# A nanobody against a CRM domain-containing protein

The binder covers a patch of helix and loop on a CRM domain-containing protein from Bacilli. Acidic side chains and lysines share this surface with small and aliphatic residues. The binder is a nanobody (VHH) of 116 residues. All structures and outcomes here are computed, and each effect comes from comparing the scores of predicted interfaces, with no binding measured.

Target sequence: MNLTGKQKRFLRSKAHHLNPIFQIGKNGLNKEVIVQINEALEKRELIKVGLLQNTDEVAQDVADALEKEIGCNAVQVIGRVIVLFKKSNQEKYQRISTEIPRAK

Starting nanobody: QVQLVESGGGLVQPRGSLRLSCAASGFTLSRYFVSWYRQAPGKEREMVSTIFKGVKLINYSDSVKGRFTISRDNAKNTVYLHMNSLKPEDTAVYYCNADRGSFSPWGQGTQVTVSS

Co-folded model of the target and the binder:
């Protein structure tokens, strides 16, 4: 989904108080973690993922991989924390996506 | 300037092996997601395998899992596709793609033909 700068700022504001619900450790990003992240995005639309200090993988590279694999948006990468957004396919979970400012 | 060149294609018997190479010039391939795609006559281009930048993740399509191996040699600025146990349905033009968001160069392709 192509997000404008205004839409990204809105999502970052919504994410400010969230705590990471996933931690990526020594084994790095793998397919099982990707599936779990995608399932969480389906229900929550907006989540934080953290990288533990013992991972060799860099947060920006992890964010890029998640965007490619899931089709989500990494709206913020700060330190070892990644903020992800994906519009849910189920209307009952479309809470954050219905609040996003319209493009243009 | 920026170029991807595939090589290593050819005619091979069933159960044979080939190694495809994707060599980059004008840019550093290790900073890109690198994928092999293939397109058989009359079919849509399909992903075969992807080696990710900066993470250990590697993807294979179900049709090639266990038979193909993708690898990256940063010193040679090259990505390889080792193809084993080849089948006639693997016959296609194989394309290399490097992807870094908005910039996503493609190679011109190399023909792989597995005799039936």
């Amino acid at each position: 989904m192509n997000l404008t700068g205004k839409q990204k700022r809105f999502l970052r504001s919504k994410a400010h108080h969230l705590n990471p619900i996933f931690q990526i450790g020594k084994n790095g990003l793998n397919k099982e973690v990707i599936v779990q992240i995608n399932e969480a995005l389906e229900k929550r639309e907006l989540i934080k993922v953290g990288l533990l200090q013992n991972t060799d993988e860099v947060a920006q590279d992890v964010a890029d991989a998640l965007e490619k694999e899931i089709g989500c948006n990494a709206v913020q990468v700060i330190g070892r924390v990644i903020v992800l957004f994906k519009k849910s396919n189920q209307e009952k979970y479309q809470r954050i996506s219905t609040e996003i400012p319209r493009a243009k | 300037q920026v170029q991807l060149v595939e090589s290593g294609g050819g005619l091979v018997q069933p159960r044979g092996s080939l190694r495809l190479s994707c060599a980059a010039s004008g840019f550093t391939l290790s900073r890109y997601f690198v994928s092999w795609y293939r397109q058989a006559p009359g079919k849509e281009r399909e992903m075969v395998s992807t080696i990710f930048k900066g993470v250990k993740l590697i993807n294979y399509s179900d049709s090639v899992k266990g038979r193909f191996t993708i690898s990256r040699d940063n010193a040679k600025n090259t990505v390889y596709l080792h193809m084993n146990s080849l089948k006639p349905e693997d016959t296609a033009v194989y394309y290399c793609n490097a992807d870094r968001g908005s910039f996503s160069p493609w190679g011109q392709g190399t023909q792989v033909t597995v005799s039936s």

Numbering runs sequentially along each chain rather than by an antibody scheme. On the target, K31, I34, D61, V62, D64, A65, K68 and E69 lie in helices, while K26 through N30 and E57 lie in loops. Every replacement is made in the nanobody, and each round is compared with the parent, the best design up to that point.

## CDR2 across the target's helices and loops

Q: Round 1 makes the replacement V55I in CDR2. What does a slightly longer branched side chain do?

A: Predicted binding is essentially unchanged. Binder V55 lies against target E57, D61 and V62, and isoleucine keeps these contacts while also reaching target L29. Binder K56 gains a salt bridge to target D56, but binder L57 loses touch with target K31, I34 and E69. The gains and losses may cancel, and the starting design remains the parent.

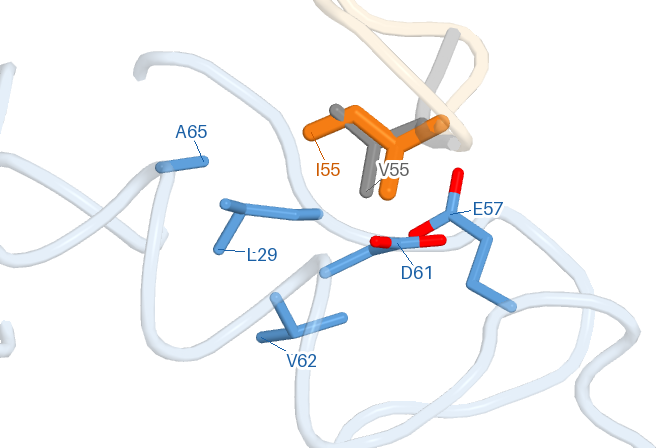
V55I beside target L29, E57, D61, V62 and A65, with the old side chain gray, the new one orange and the target's residues blue. These views use one predicted model apiece and draw its polar contacts as dashes; only those that persist from model to model count as bonds in the text.

Q: Round 2 tries F52W, also in CDR2. How does the larger ring fare?

A: It is predicted to be severely damaging. Binder F52 rests on target A65 and E69, whereas the tryptophan variant cannot be placed on the target with confidence. Alanine's small side chain can leave room for a flat ring against a helix, and a double ring may exceed that room. The parent keeps F52.

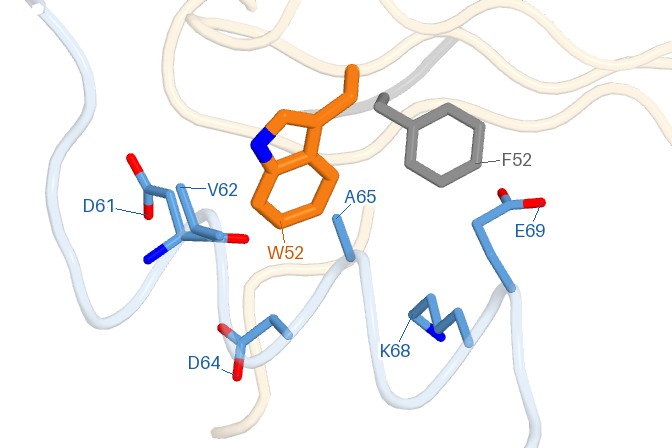
F52W with target D61, V62, D64, A65, K68 and E69.

Q: In round 3, CDR2 receives L57Y. What follows when an aromatic residue takes leucine's place?

A: Predicted binding is improved. Binder L57 touches target N30, K31, I34 and E69. Tyrosine holds all of these and extends to target L29, although binder F33 loses contact with target A65. A broad ring with a polar tip plausibly suits a site that mixes hydrocarbon with charged groups. L57Y is carried forward in the new parent.

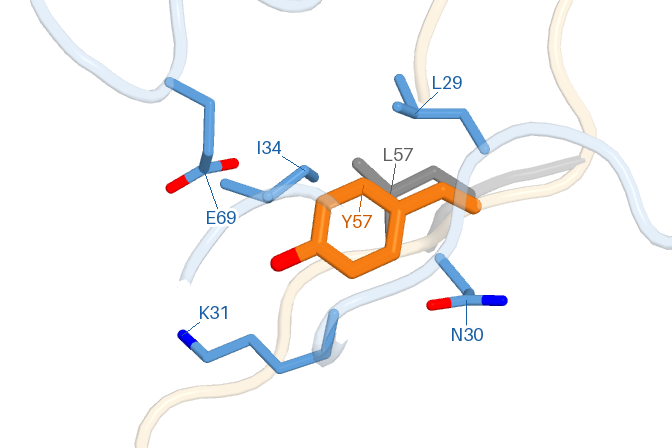
L57Y among target L29, N30, K31, I34 and E69.

Q: Round 4 introduces F52K. What is the effect of a positive charge here?

A: The variant is predicted to bind far more weakly. In this parent, binder F52 covers target A65, K68 and E69, and with lysine no reliable binding pose emerges. Lysine could in principle pair with target E69, but it would also sit near target K68 and give up the ring's flat packing surface. The replacement is dropped.

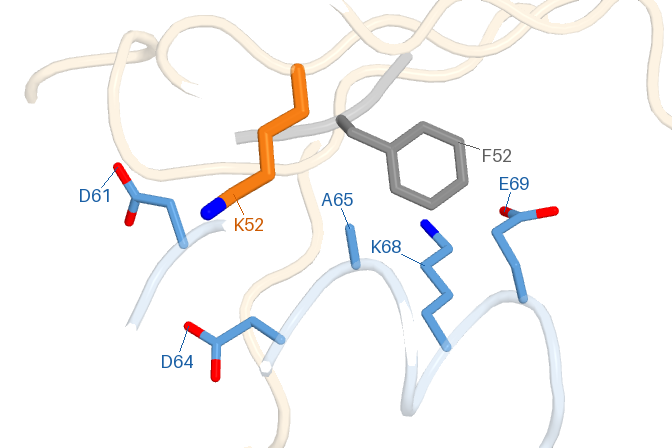
F52K near target D61, D64, A65, K68 and E69.

Q: Round 5 combines F52G and V55R. How does the pair compare with the parent?

A: It is far inferior by the score, and the prediction settles on no convincing complex. Glycine removes the binder ring that lies over target A65, K68 and E69. Arginine puts a long, charged chain where valine meets target E57, D61 and V62. Either could be responsible, and neither is kept.

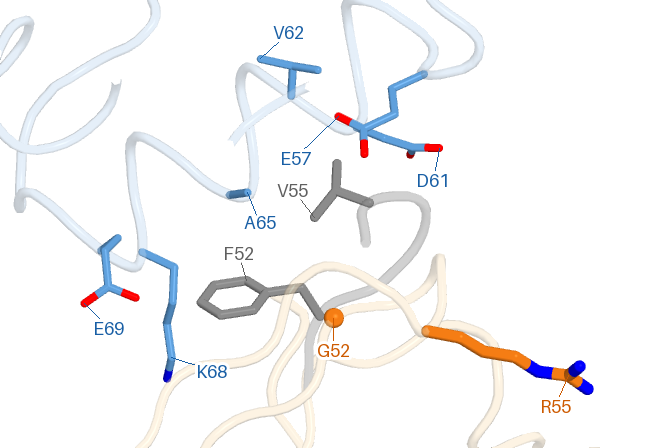
F52G and V55R laid onto the earlier design's pose, with target E57, D61, V62, A65, K68 and E69.

Q: Round 6 pairs F52N with K56H. What do these polar residues do in CDR2?

A: Together they are predicted to destabilize the complex greatly. The parent has F52 against the target helix and a backbone hydrogen bond from binder K56 to target E57, but the variant's placement is too uncertain to show what survives. Losing phenylalanine fits the earlier results, though the histidine's share cannot be separated out. The parent stands.

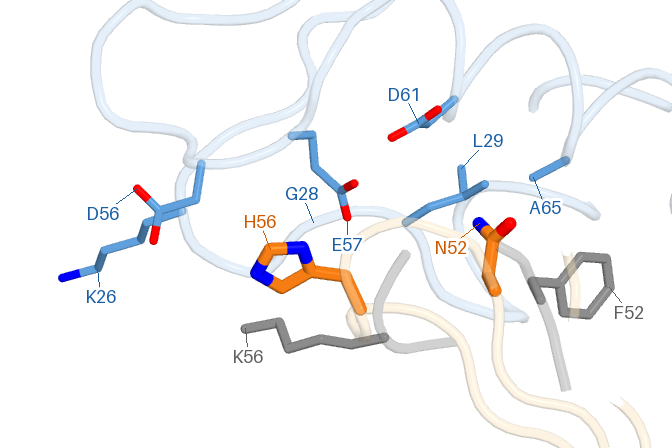
F52N and K56H with target K26, G28, L29, D56, E57, D61 and A65.

Q: Round 7 adds a side chain to CDR2 through G54Y. How is it received?

A: Predicted binding is sharply reduced. Binder G54 only grazes target E57 and D61, and the tyrosine variant has no dependable pose. A rigid, uncharged ring may be a poor match for this acidic spot, though no contacts are available to confirm that. Glycine stays in the parent.

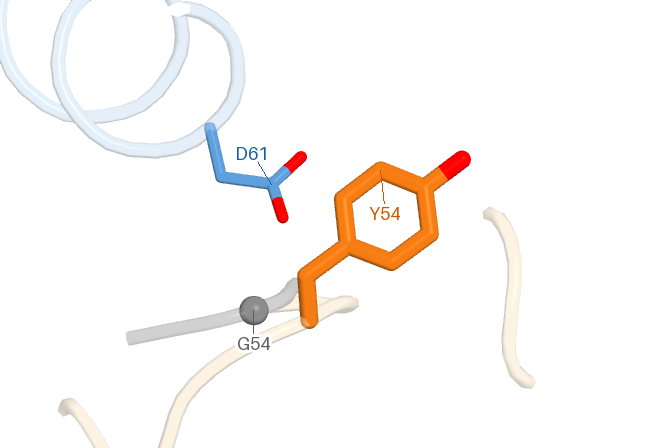
G54Y laid onto the earlier design's pose, next to target D61.

Q: Round 8 tests K56P. What does proline do to this stretch of CDR2?

A: It is predicted to be highly damaging. Binder K56 makes a backbone hydrogen bond to target E57, and with proline the prediction finds no secure arrangement of the two proteins. Proline lacks an amide hydrogen and restricts the backbone, so it may disturb that bond or the loop's shape. It also removes a positive charge near an acidic residue. It is not retained.

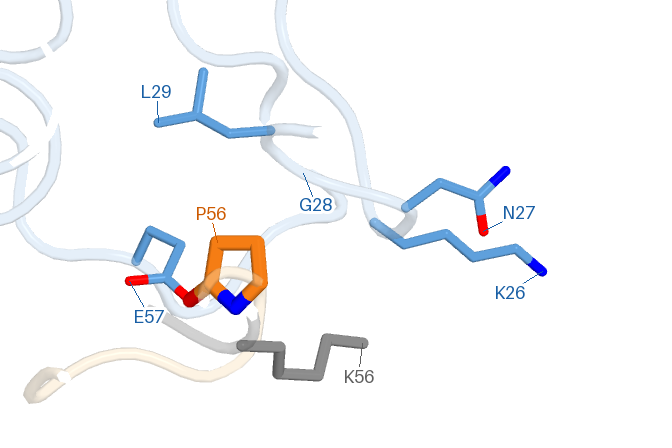
K56P beside target K26, N27, G28, L29 and E57.

Q: Round 9 makes the neighbouring replacements G54R and V55I. What is their joint effect?

A: The variant is predicted to bind more tightly. Where glycine hardly reached the target, binder R54 lies against target D61 and forms a salt bridge with it, while binder K53 gives up its own bridge to that residue. Binder I55 keeps target E57 and D61 but not V62. Binder K56 gains contact with target N27 and a salt bridge to target E57, and binder N59 gains a hydrogen bond to target K31.

Arginine is the likelier contributor, since V55I alone was neutral, but that test used an earlier parent and G54R is never tried alone. The contrast with G54Y suggests that this position has room for a large side chain if it is flexible and positive. Both replacements enter the new parent.

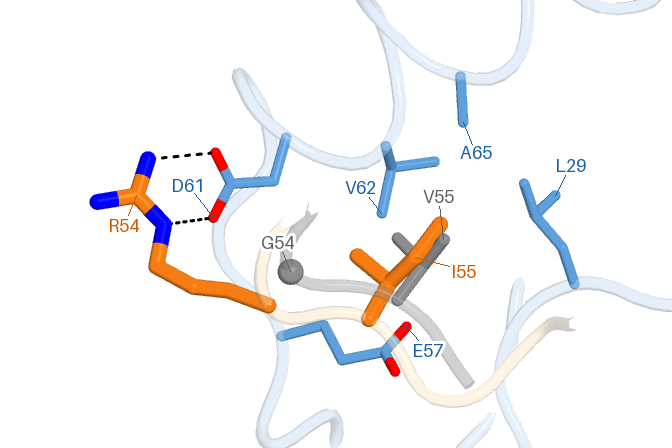
G54R and V55I with target L29, E57, D61, V62 and A65.

## The CDR2 aromatic positions around target E69

Q: Round 10 restores the original leucine with Y57L. How does it fare in this parent?

A: Predicted binding is greatly reduced. Binder Y57 here spans target L29, N30, K31, I34 and E69, and it also forms a hydrogen bond to E69. Leucine offers less surface and no hydroxyl, and the variant yields no trustworthy pose. The starting design did have a pose with leucine, so the need for tyrosine may depend on the neighbouring residues. Y57 stays.

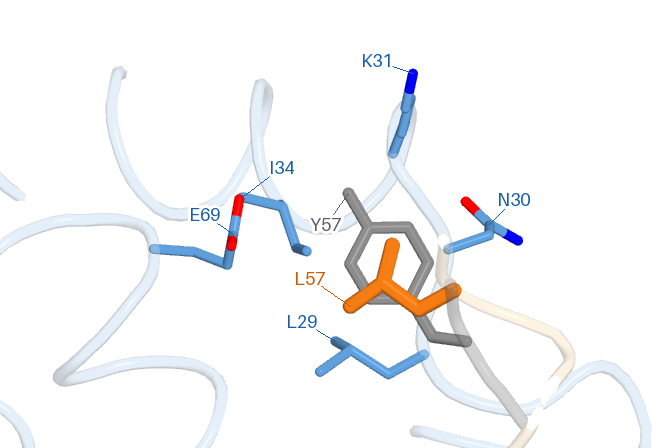
Y57L among target L29, N30, K31, I34 and E69.

Q: Round 11 brings in F52K and Y57K together. What happens with two lysines?

A: They are predicted to destabilize the complex severely, leaving its geometry unresolved. Both binder rings touch target E69 in the parent, but placing positive charges near that glutamate apparently cannot make up for the lost packing. F52K was already damaging alone, so this round says little about Y57K itself. Both are discarded.

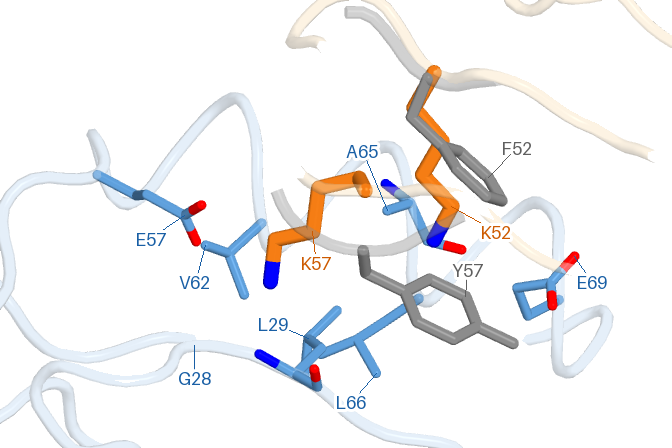
F52K and Y57K laid onto the earlier design's pose, with target G28, L29, E57, V62, A65, L66 and E69.

Q: Round 12 adds just a hydroxyl group, through F52Y. What is the result?

A: The variant is far inferior by the score. Tyrosine keeps phenylalanine's contacts with target A65, K68 and E69 and even adds a hydrogen bond to E69, so the contacts do not explain the drop. One possibility is that the site fits phenylalanine too closely to take a hydroxyl without cost. The parent keeps F52.

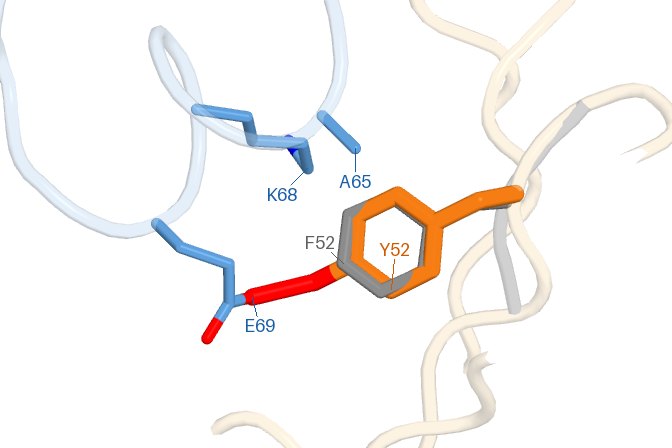
F52Y against target A65, K68 and E69.

## CDR1 and CDR2 along the helix from target D61 to E69

Q: Round 13 moves to CDR1 with F33H. What does a smaller, more polar ring do?

A: It is predicted to be advantageous. Binder H33 sits against target D64 and K68, just as F33 does. Elsewhere, binder I55 picks up target V62 and binder Y57 loses target K31. These shifts offer no clear explanation, though a polar ring may suit two charged neighbours better than a hydrocarbon ring does. F33H joins the new parent.

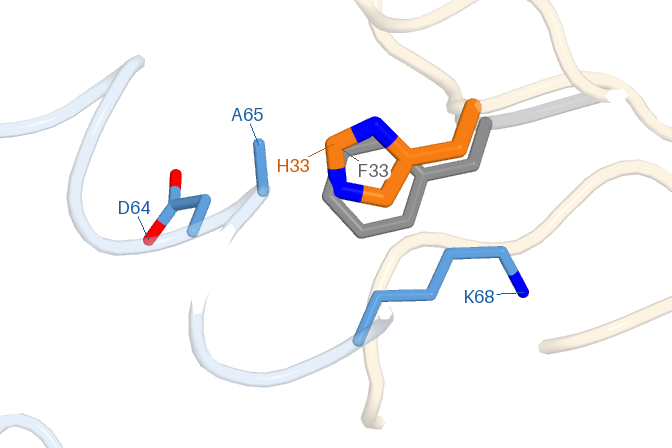
F33H beside target D64, A65 and K68.

Q: Round 14 enlarges a CDR2 residue with T50W. How does the interface respond?

A: The variant is predicted to bind much more weakly. Binder T50 touches target K68, and tryptophan reaches target E69 as well. However, binder F52 loses target E69, binder K56 loses target N27, and binder K53 switches its salt bridge from target D64 to D61. Binder H33 gains a hydrogen bond to target D64. The bulky ring seems to win contact by displacing its neighbours, and threonine is retained.

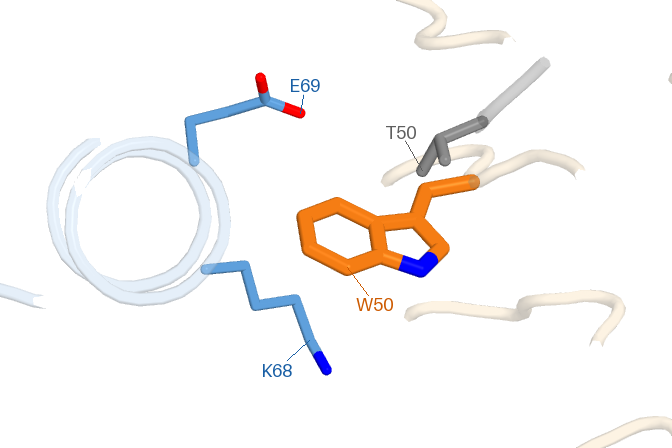
T50W next to target K68 and E69.

Q: Round 15 shortens a CDR2 side chain with K53A. What is the consequence?

A: Predicted binding is strongly reduced. Binder K53 forms a salt bridge with target D64, whereas alanine merely brushes target D61. Binder K56 also loses its contact with target N27 and its bridge to target E57, and binder N59 loses its hydrogen bond to target K31.

New contacts do not compensate: binder H33 touches target D61 and hydrogen-bonds to D64, and binder R54 reaches target V58. The lysine probably helps hold the whole loop in position, and it stays.

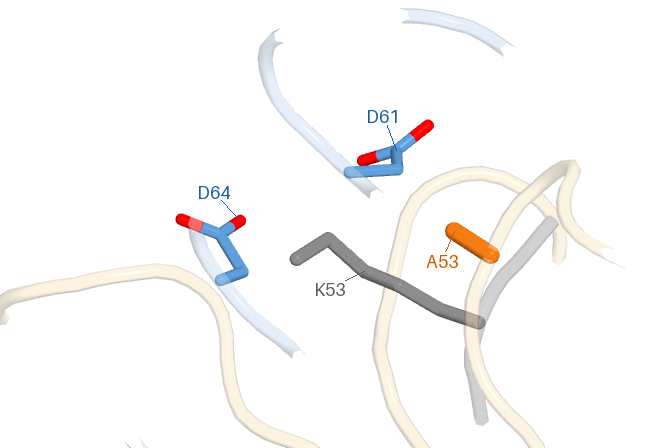
K53A with target D61 and D64.

Q: Round 16 tries I55Q in CDR2. What does a polar amide do in place of isoleucine?

A: It is predicted to be very damaging. Binder I55 nestles against target E57, D61 and V62, and the glutamine variant cannot be confidently positioned. Despite the acids nearby, this site appears to favor a branched hydrocarbon, perhaps to cover target V62. That reading fits the near equivalence of valine and isoleucine and the poor result of the pair containing V55R. The parent is unchanged.

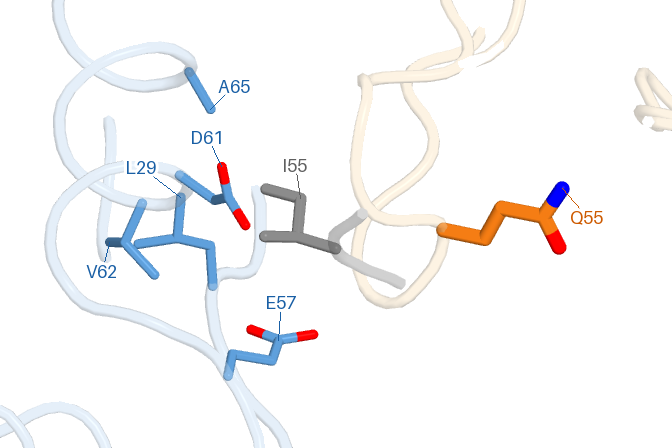
I55Q laid onto the earlier design's pose, with target L29, E57, D61, V62 and A65.

## The complex as a whole

The best design is the one from round 13, carrying F33H, G54R, V55I and L57Y. It is predicted to bind far more tightly than the starting nanobody, and its interface is modelled with confidence.

Final nanobody: QVQLVESGGGLVQPRGSLRLSCAASGFTLSRYHVSWYRQAPGKEREMVSTIFKRIKYINYSDSVKGRFTISRDNAKNTVYLHMNSLKPEDTAVYYCNADRGSFSPWGQGTQVTVSS

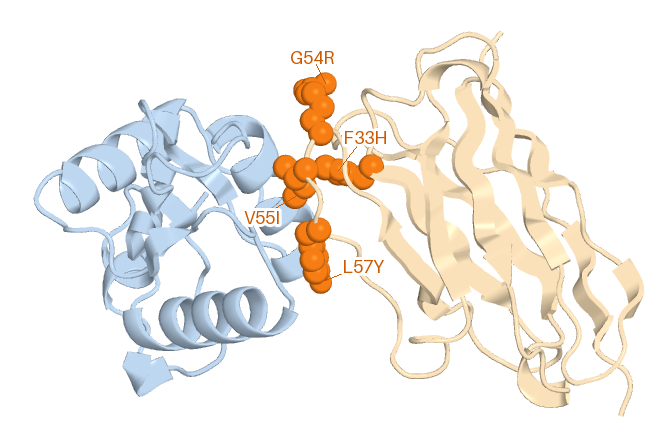
The whole final complex, with the target pale blue, the binder pale orange and the side chains that differ from the start as orange spheres.

## What this target wants from a binder

The predictions favor an interface carried mainly by CDR2, with a nonpolar centre. Binder position 52 prefers phenylalanine over target A65, K68 and E69. Position 57 prefers tyrosine across target L29, N30, I34 and E69, and position 55 takes valine or isoleucine against target V62.

Around that centre, the predictions favor complementary charges: binder K53 with target D64, binder R54 with target D61, and binder K56 with target E57. Binder K56 also hydrogen-bonds to the backbone of target K26. Histidine at binder position 33 is preferred to phenylalanine beside target D64 and K68. The modelled interface is completed by residues that were never varied: binder D99 in CDR3 forms a salt bridge with target K68, binder N59 hydrogen-bonds to target K31 and E69, and binder Y60 makes a backbone hydrogen bond to target K31.

The predictions argue against replacing binder F52, even with another aromatic residue, and against returning position 57 to leucine. They also disfavor tryptophan at binder position 50, alanine at 53, tyrosine at 54, glutamine at 55 and proline at 56. An added contact or hydrogen bond is not enough on this surface, where the favored designs preserve both the central packing and the surrounding charge pairs.